A nanobody against Halobacillus Spo0F, one substitution at a time

The target is sporulation initiation phosphotransferase F (Spo0F) from Halobacillus. In Bacillus and its relatives, this protein is part of the phosphate relay that starts spore formation.

Target sequence: MTNRILIVDDQPGIRLLLEEILKTEGYETICAKTGREACDLVEAHDLDLIIMDYNLPVMHGREVLHYLEEMDFHSSVIIITGASKDSMEKEADYSFVTDIITKPFDIHNLKEMVNGTLIHSRS

The binder is a 124-residue nanobody with this starting sequence: QVQLQESGGGLVQAGGSLRLSCAASGRTSSLTGMGWFRQAPGKEREFVATVRLDRGLIVYADFVKGRFTLSRDNAKNMVYLQMNSLKPEDTAVYYCGAQGRKKNLIRESNYAYWGQGTQVTVSS

Co-folded model of the target and the binder:
Amino acid sequence: MTNRILIVDDQPGIRLLLEEILKTEGYETICAKTGREACDLVEAHDLDLIIMDYNLPVMHGREVLHYLEEMDFHSSVIIITGASKDSMEKEADYSFVTDIITKPFDIHNLKEMVNGTLIHSRS
Amino acid sequence: QVQLQESGGGLVQAGGSLRLSCAASGRTSSLTGMGWFRQAPGKEREFVATVRLDRGLIVYADFVKGRFTLSRDNAKNMVYLQMNSLKPEDTAVYYCGAQGRKKNLIRESNYAYWGQGTQVTVSS
């Protein structure tokens, strides 16, 4: 089974970059531009990981996290944020939030984090 | 305490159409999603189409897009499946399913309530 990753970011350059990197690692990817699209895709797909920019148009990342909690989401979320990690302590309390990455981020560290998260969830 | 009753199944020639109905009764205010799965002989029950009731989001399986249309009557707690351009491969027992807890719409195990099923047979 190929792991499926949802990438949520309103910037097309970031979506394309992450999609290319993760497909090269052997993952299947789907993308959302807004929090609403992300929630619709969570409804329609079995997802192993969500990589989500926290500051999203239309439906903010905090609203997406609440939606996932209502759905008892059992896979993992990695949050990407321009804010400090200290400002994200409440978001880190969700059981499905496994990591928070600040912008700008190192691509190699992101790949290792994704691989580690998905290997750990399988064991 | 939710009951689901399917109707509208039957025998139809390939290329034909059928409309399935599912009525929900009981504590229907607790339902969050509702729709259709199907099971052919010797196969697992597979997702066809469902709706997230509070948002109106409808999800279709890839194999039925363009041929089947899900609709609903909120006042009557009814969902319908209009099935057009039917193929012999569509032959199955069609089950109405409903979710009490909000979970993704495509996974069978996320549905707590099921009807008895209605047979759809498509002859060549």
């Amino acid at each position: 089974m190929t792991n499926r990753i949802l990438i949520v970011d309103d910037q097309p350059g970031i979506r394309l970059l992450l999609e290319e990197i993760l497909k090269t690692e052997g993952y299947e990817t789907i993308c959302a531009k807004t929090g609403r699209e992300a929630c619709d895709l969570v409804e329609a797909h079995d997802l192993d990981l969500i990589i989500m920019d926290y500051n999203l148009p239309v439906m903010h990342g905090r609203e997406v996290l609440h939606y996932l909690e209502e759905m008892d989401f059992h896979s993992s979320v990695i949050i990407i944020t321009g804010a400090s990690k200290d400002s994200m302590e409440k978001e880190a309390d969700y059981s499905f939030v496994t990591d928070i990455i600040t912008k700008p981020f190192d691509i190699h560290n992101l790949k290792e984090m994704v691989n580690g998260t998905l290997i750990h969830s399988r064991s | 305490q939710v009951q689901l009753q399917e109707s509208g199944g039957g025998l139809v020639q390939a290329g034909g159409s059928l409309r399935l109905s599912c009525a929900a009764s009981g504590r229907t205010s607790s339902l969050t999603g509702m729709g259709w799965f199907r099971q052919a002989p010797g196969k697992e029950r597979e997702f066809v189409a469902t709706v997230r009731l509070d948002r109106g989001l409808i999800v279709y399986a890839d194999f039925v897009k363009g041929r089947f249309t899900l609709s609903r009557d909120n006042a009557k707690n009814m969902v319908y499946l209009q099935m057009n351009s039917l193929k012999p491969e569509d032959t199955a027992v069609y089950y109405c399913g409903a979710q009490g807890r909000k979970k993704n719409l495509i996974r069978e195990s996320n549905y707590a309530y099921w009807g008895q099923g209605t047979q759809v047979t498509v002859s060549s």

Numbering runs sequentially along each chain and follows no antibody scheme. The site on the target spans two helical stretches, one carrying R36, C39, D40, V42, E43 and A44, the other Y67, E70 and M71. Adjoining loops add H45, D46 and D72. The nanobody meets this acidic surface with its CDR2 and CDR3 loops.

Nothing here is measured: all structures and outcomes are computed predictions. Each variant makes one substitution in the working design, meaning the best design so far, and is compared with it.

1. The L57R variant is predicted to engage the target far less strongly than the starting design. In CDR2, the binder's L57 rests against target D40 and E43. Arginine might seem a natural partner for two acids, but it leaves the nanobody without a reliable placement. Leucine's compact, nonpolar shape may matter more here than an added charge.

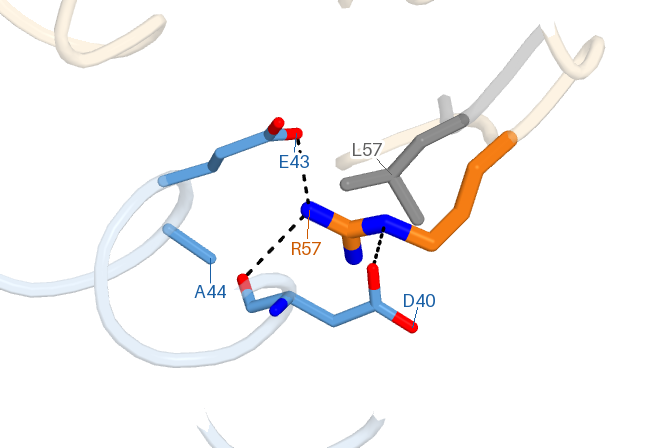
Close-up of L57R, with the old side chain in gray, the new one in orange, and target D40, E43 and A44 in blue. Here and below, any dashes link polar atoms that lie close in one sampled model; the discussion ignores those that don't recur across predictions.

2. Carrying R52F, the binder forms a much weaker predicted interaction than the working design. R52, also in CDR2, makes a salt bridge with target E43. Phenylalanine offers that carboxylate neither a charge nor a hydrogen bond donor, which may be why no convincing complex emerges.

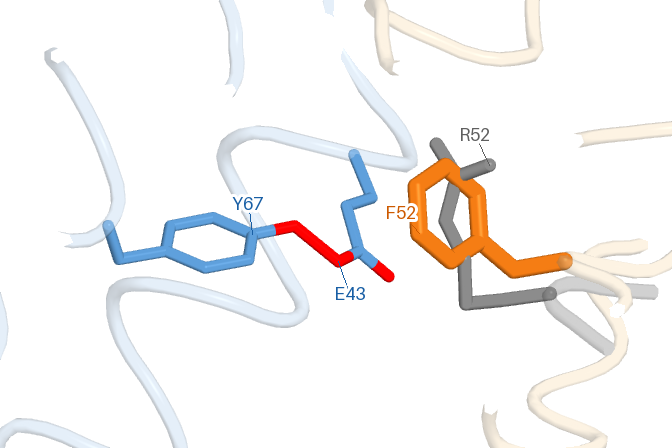
R52F beside target E43 and Y67.

3. I106Y versus the working design: far weaker, as modelled. I106 in CDR3 sits against target A44 and H45, whereas with tyrosine the binding arrangement becomes uncertain. A plausible reading is that this spot suits a branched aliphatic side chain better than a long ring with a polar tip.

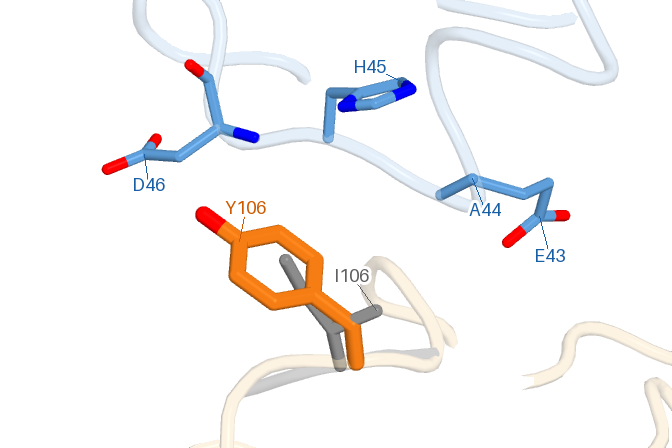
I106Y with target E43, A44, H45 and D46.

4. For K103M, the computed verdict on binding is strongly unfavorable. K103 in CDR3 forms a salt bridge with target D72. Methionine keeps much of lysine's length without its charge, and the nanobody no longer docks convincingly. Perhaps a sizeable side chain is a burden here when it cannot pair with the acid.

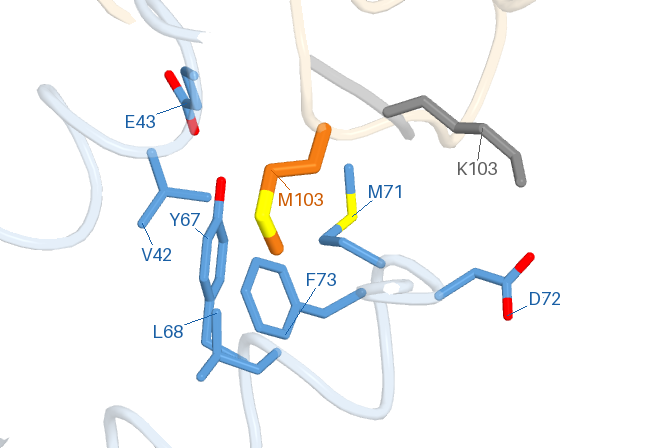
K103M among target residues including E43, Y67, M71 and D72.

5. The N104W substitution severely compromises predicted affinity. The binder's N104, in CDR3, lies against target E43 and hydrogen bonds to D46. The tryptophan variant has no dependable bound structure, suggesting that a large ring cannot stand in for the small polar amide.

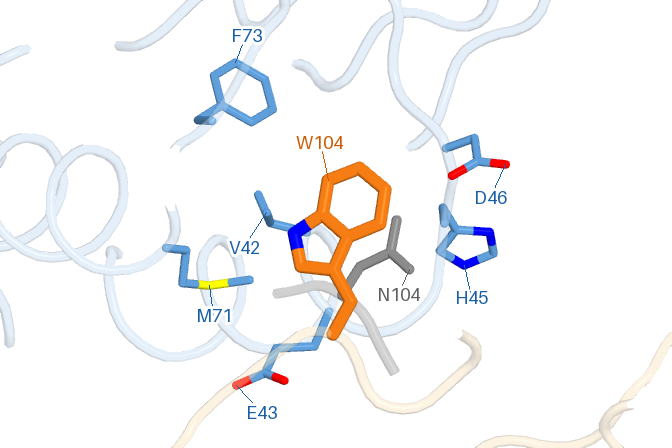
N104W with nearby target residues, including V42, E43, H45 and D46.

6. The R101Y variant is expected to engage the target about as strongly as the working design. R101 in CDR3 forms a salt bridge with target D72, while tyrosine makes no lasting contact with the target. The bridge therefore seems dispensable, but the substitution brings no gain and is not kept.

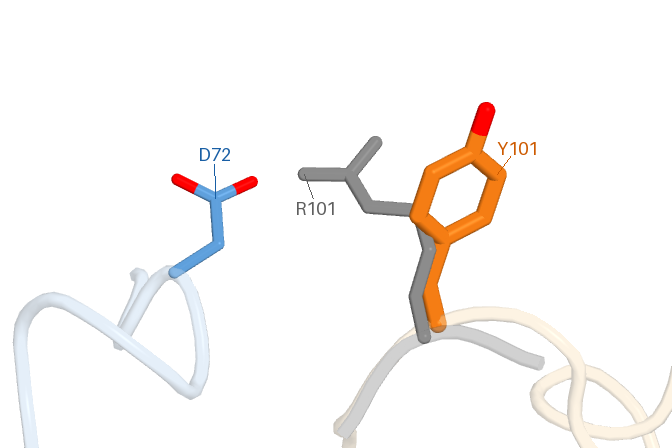
R101Y and target D72.

7. With K103H, the binder's modelled interaction is far weaker than that of the working design. Histidine is shorter than lysine and mostly neutral, so it is poorly equipped to maintain the salt bridge to target D72, and no clear binding mode is found. Like methionine, it may take up room without supplying a compensating charge.

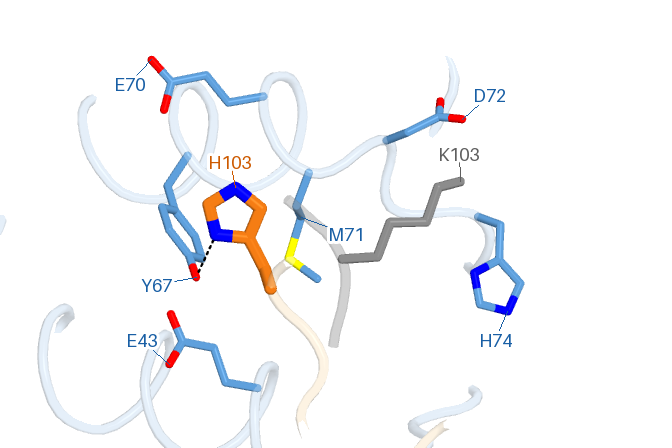
K103H among target residues including E70, M71, D72 and H74.

8. K102T against the working design: weaker in the prediction. K102 in CDR3 forms a salt bridge with target E70 and leans on M71, while threonine touches target Y67 instead. Elsewhere, binder R52 gains packing against target E43, and binder R55 gains a salt bridge to it, but binder L57 and N104 lose their packing there. N104 also trades its hydrogen bond to target D46 for one to the backbone of V42. The new contacts apparently do not make up for those lost.

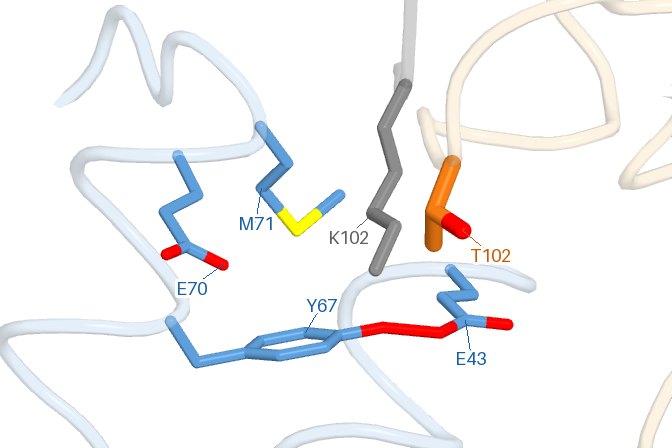
K102T with target E43, Y67, E70 and M71.

9. For R101N, the predicted effect on binding is roughly neutral. Asparagine gives up the salt bridge to target D72 and finds no stable replacement. Two quite different side chains now give the same result, which suggests that position 101 contributes little. The working design retains arginine.

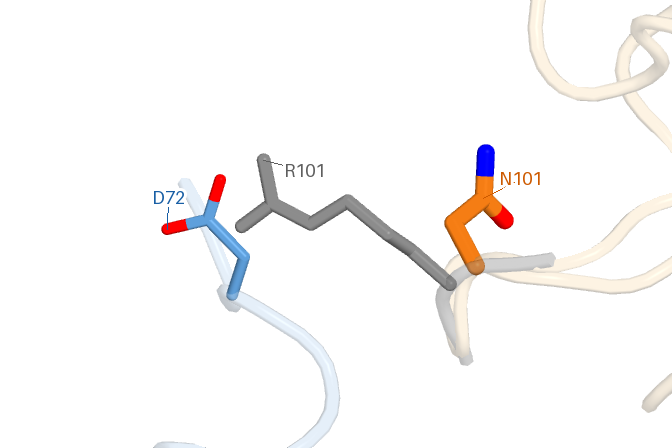
R101N and target D72.

10. The L105N substitution sharply reduces computed affinity. L105 in CDR3 holds target E43 in two ways, by packing against it and through a hydrogen bond between their backbones. Asparagine could in principle keep the backbone bond, yet the nanobody's placement becomes unreliable. Leucine's side chain may help set the loop where that bond can form.

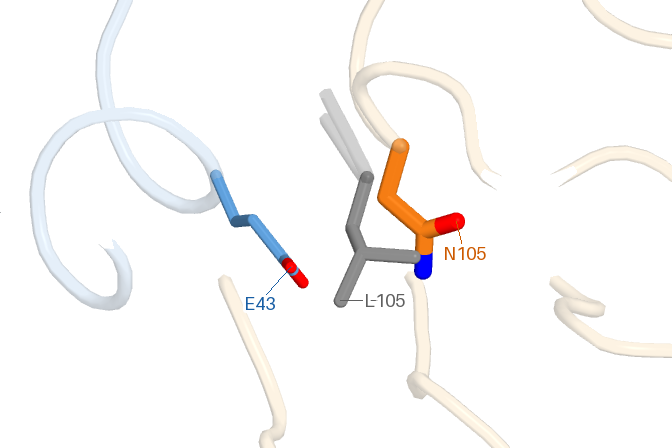
L105N next to target E43.

11. The N104I variant is predicted to bind far less strongly than the working design. Isoleucine is much closer to asparagine in size than tryptophan is, but its side chain cannot hydrogen bond to target D46, and again no trustworthy complex appears. Together, the two variants point to a need for asparagine's particular shape and polarity.

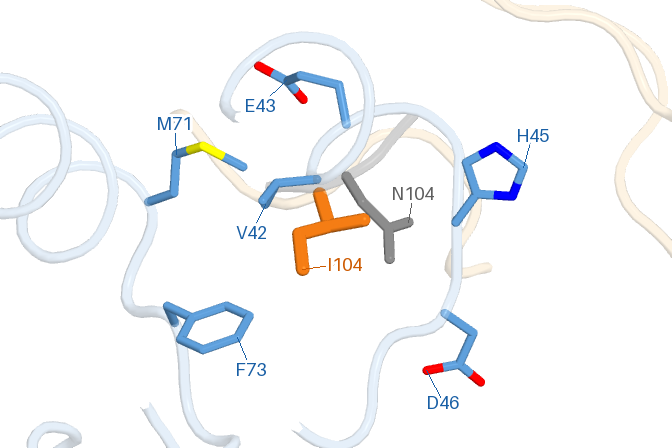
N104I with nearby target residues, including V42, E43, H45 and D46.

12. Carrying K102L, the binder is expected to interact far more weakly than the working design. Like threonine, leucine settles against target Y67 in place of E70 and M71. Binder R52 gains packing on target E43, while binder L57 loses contact with target D40. Binder N104 again gives up target E43 and D46 for the backbone of V42. Both variants suggest that lysine's bridge to E70 helps position CDR3, though the contacts do not clearly explain why leucine fares worse.

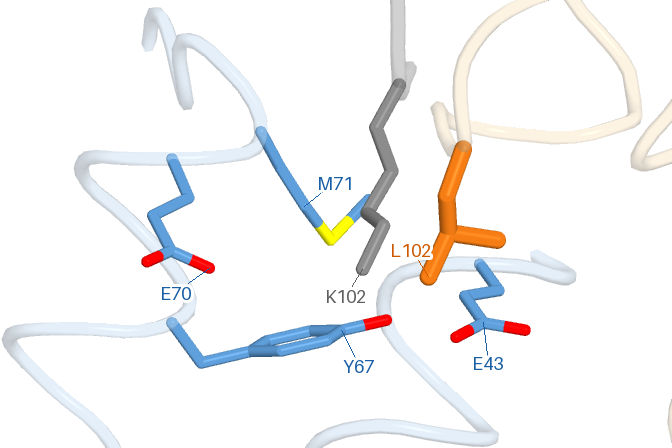
K102L with target E43, Y67, E70 and M71.

13. R107Q versus the working design: about equivalent in predicted binding. R107 in CDR3 forms a salt bridge with target D46, and glutamine instead hydrogen bonds to that residue and rests against it. A neutral polar partner seems sufficient here. With no clear gain, the substitution is not carried forward.

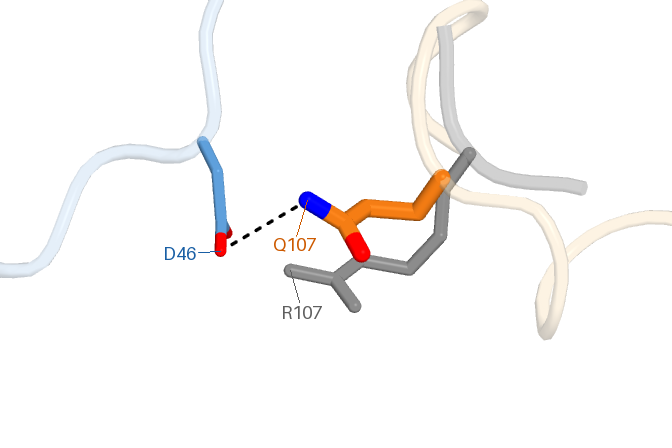
R107Q beside target D46.

14. For R107N, the computed verdict on binding is favorable, and this variant becomes the working design. Asparagine replaces the salt bridge to target D46 with a hydrogen bond. Since glutamine also makes such a bond without improving the design, that contact alone does not explain the gain. The shorter side chain may let the loop sit more comfortably.

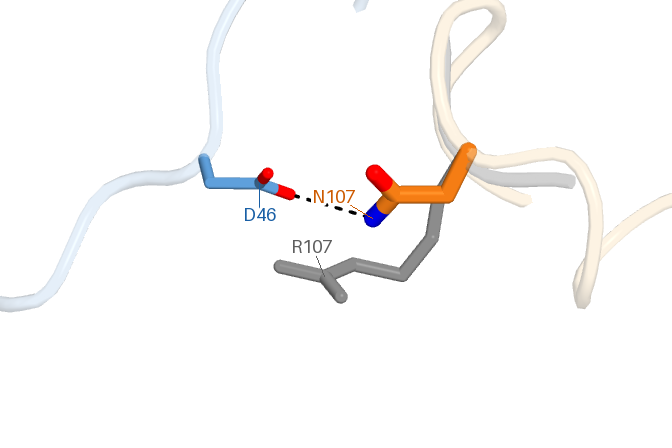
R107N beside target D46.

15. The L105I substitution greatly compromises predicted affinity relative to the new working design. Leucine supplies packing and a backbone hydrogen bond to target E43, whereas its isomer yields no well-defined complex. Isoleucine branches closer to the backbone and may disturb that geometry. Taken with L105N, this suggests that leucine's shape matters and that being nonpolar is not enough.

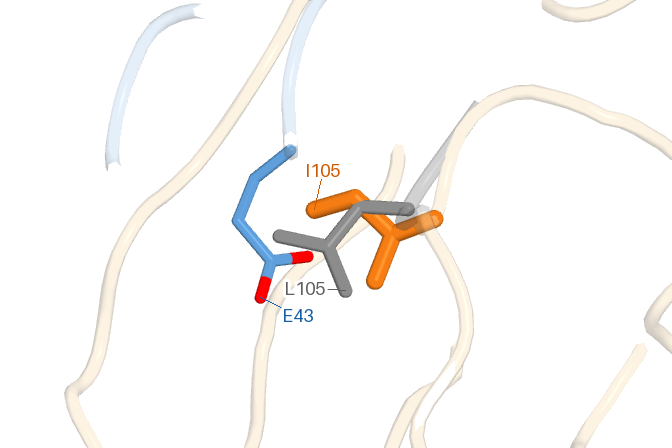
L105I next to target E43.

16. The R55I variant engages the target less strongly than the working design, as modelled. In the working design, R55 of CDR2 forms a salt bridge with target D40, and both hydrogen bonds to Y67 and lies against it. Isoleucine only grazes target R36 and Y67. It probably lacks the reach and polar groups needed to link the two helices, so arginine stays.

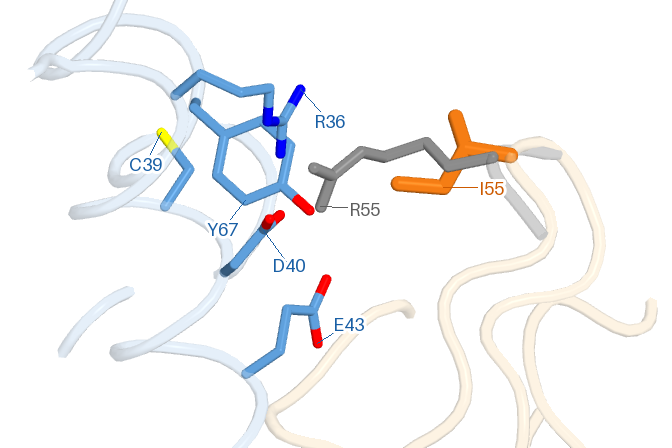
R55I with target R36, C39, D40, E43 and Y67.

17. Carrying K103G, the binder forms a stronger predicted interaction than the working design, and the substitution is kept. With N107 in place, K103 has already lost its salt bridge and only brushes target E43, M71 and D72. Glycine lightly touches E43 and M71, so no new contact explains the gain. Removing an underused side chain may relieve crowding or let the loop bend more easily. Methionine and histidine retain bulk, but they also replaced a lysine that still made its bridge, so the comparison is imperfect.

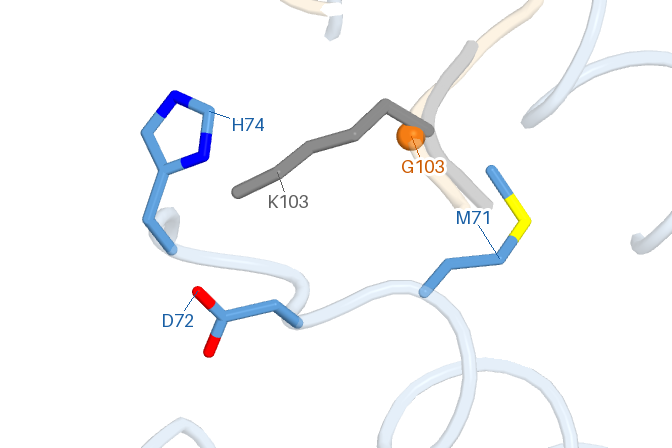
K103G with target M71, D72 and H74.

The best design overall combines R107N and K103G. It is predicted to bind far better than the starting nanobody, and its interface is modelled with confidence.

Final sequence: QVQLQESGGGLVQAGGSLRLSCAASGRTSSLTGMGWFRQAPGKEREFVATVRLDRGLIVYADFVKGRFTLSRDNAKNMVYLQMNSLKPEDTAVYYCGAQGRKGNLINESNYAYWGQGTQVTVSS

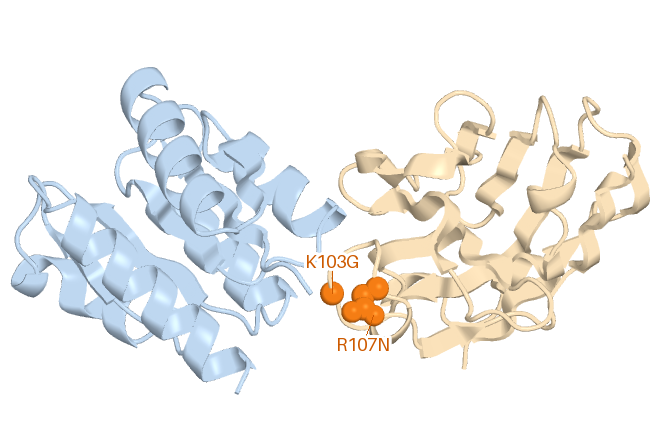
The whole final complex, with the target in pale blue, the binder in pale orange, and the K103G and R107N positions as orange spheres.

For this target, the predictions favor a binder that surrounds E43. Binder R52 supplies the salt bridge, while L57, N104 and L105 pack against it and L105 adds a backbone hydrogen bond. The small amide of N104 also bonds to target D46 and the backbone of H45. Alongside, the binder's aliphatic V59 and I106 cover target A44, although V59 is untested. Long, positive side chains are favored at binder positions 55 and 102, where they reach target D40 and E70.

Despite the acidic site, the predictions do not reward positive charge everywhere. Binder position 101 tolerates losing it, and position 57 does much better with leucine. Position 107 favors asparagine, even though its bond to target D46 is not evident in the final complex, and with that asparagine present, position 103 favors glycine. The changes to avoid, by these predictions, are removing the charges at 52, 55 or 102, placing methionine or histidine at 103, and altering the shape or polarity of the N104, L105 and I106 stretch.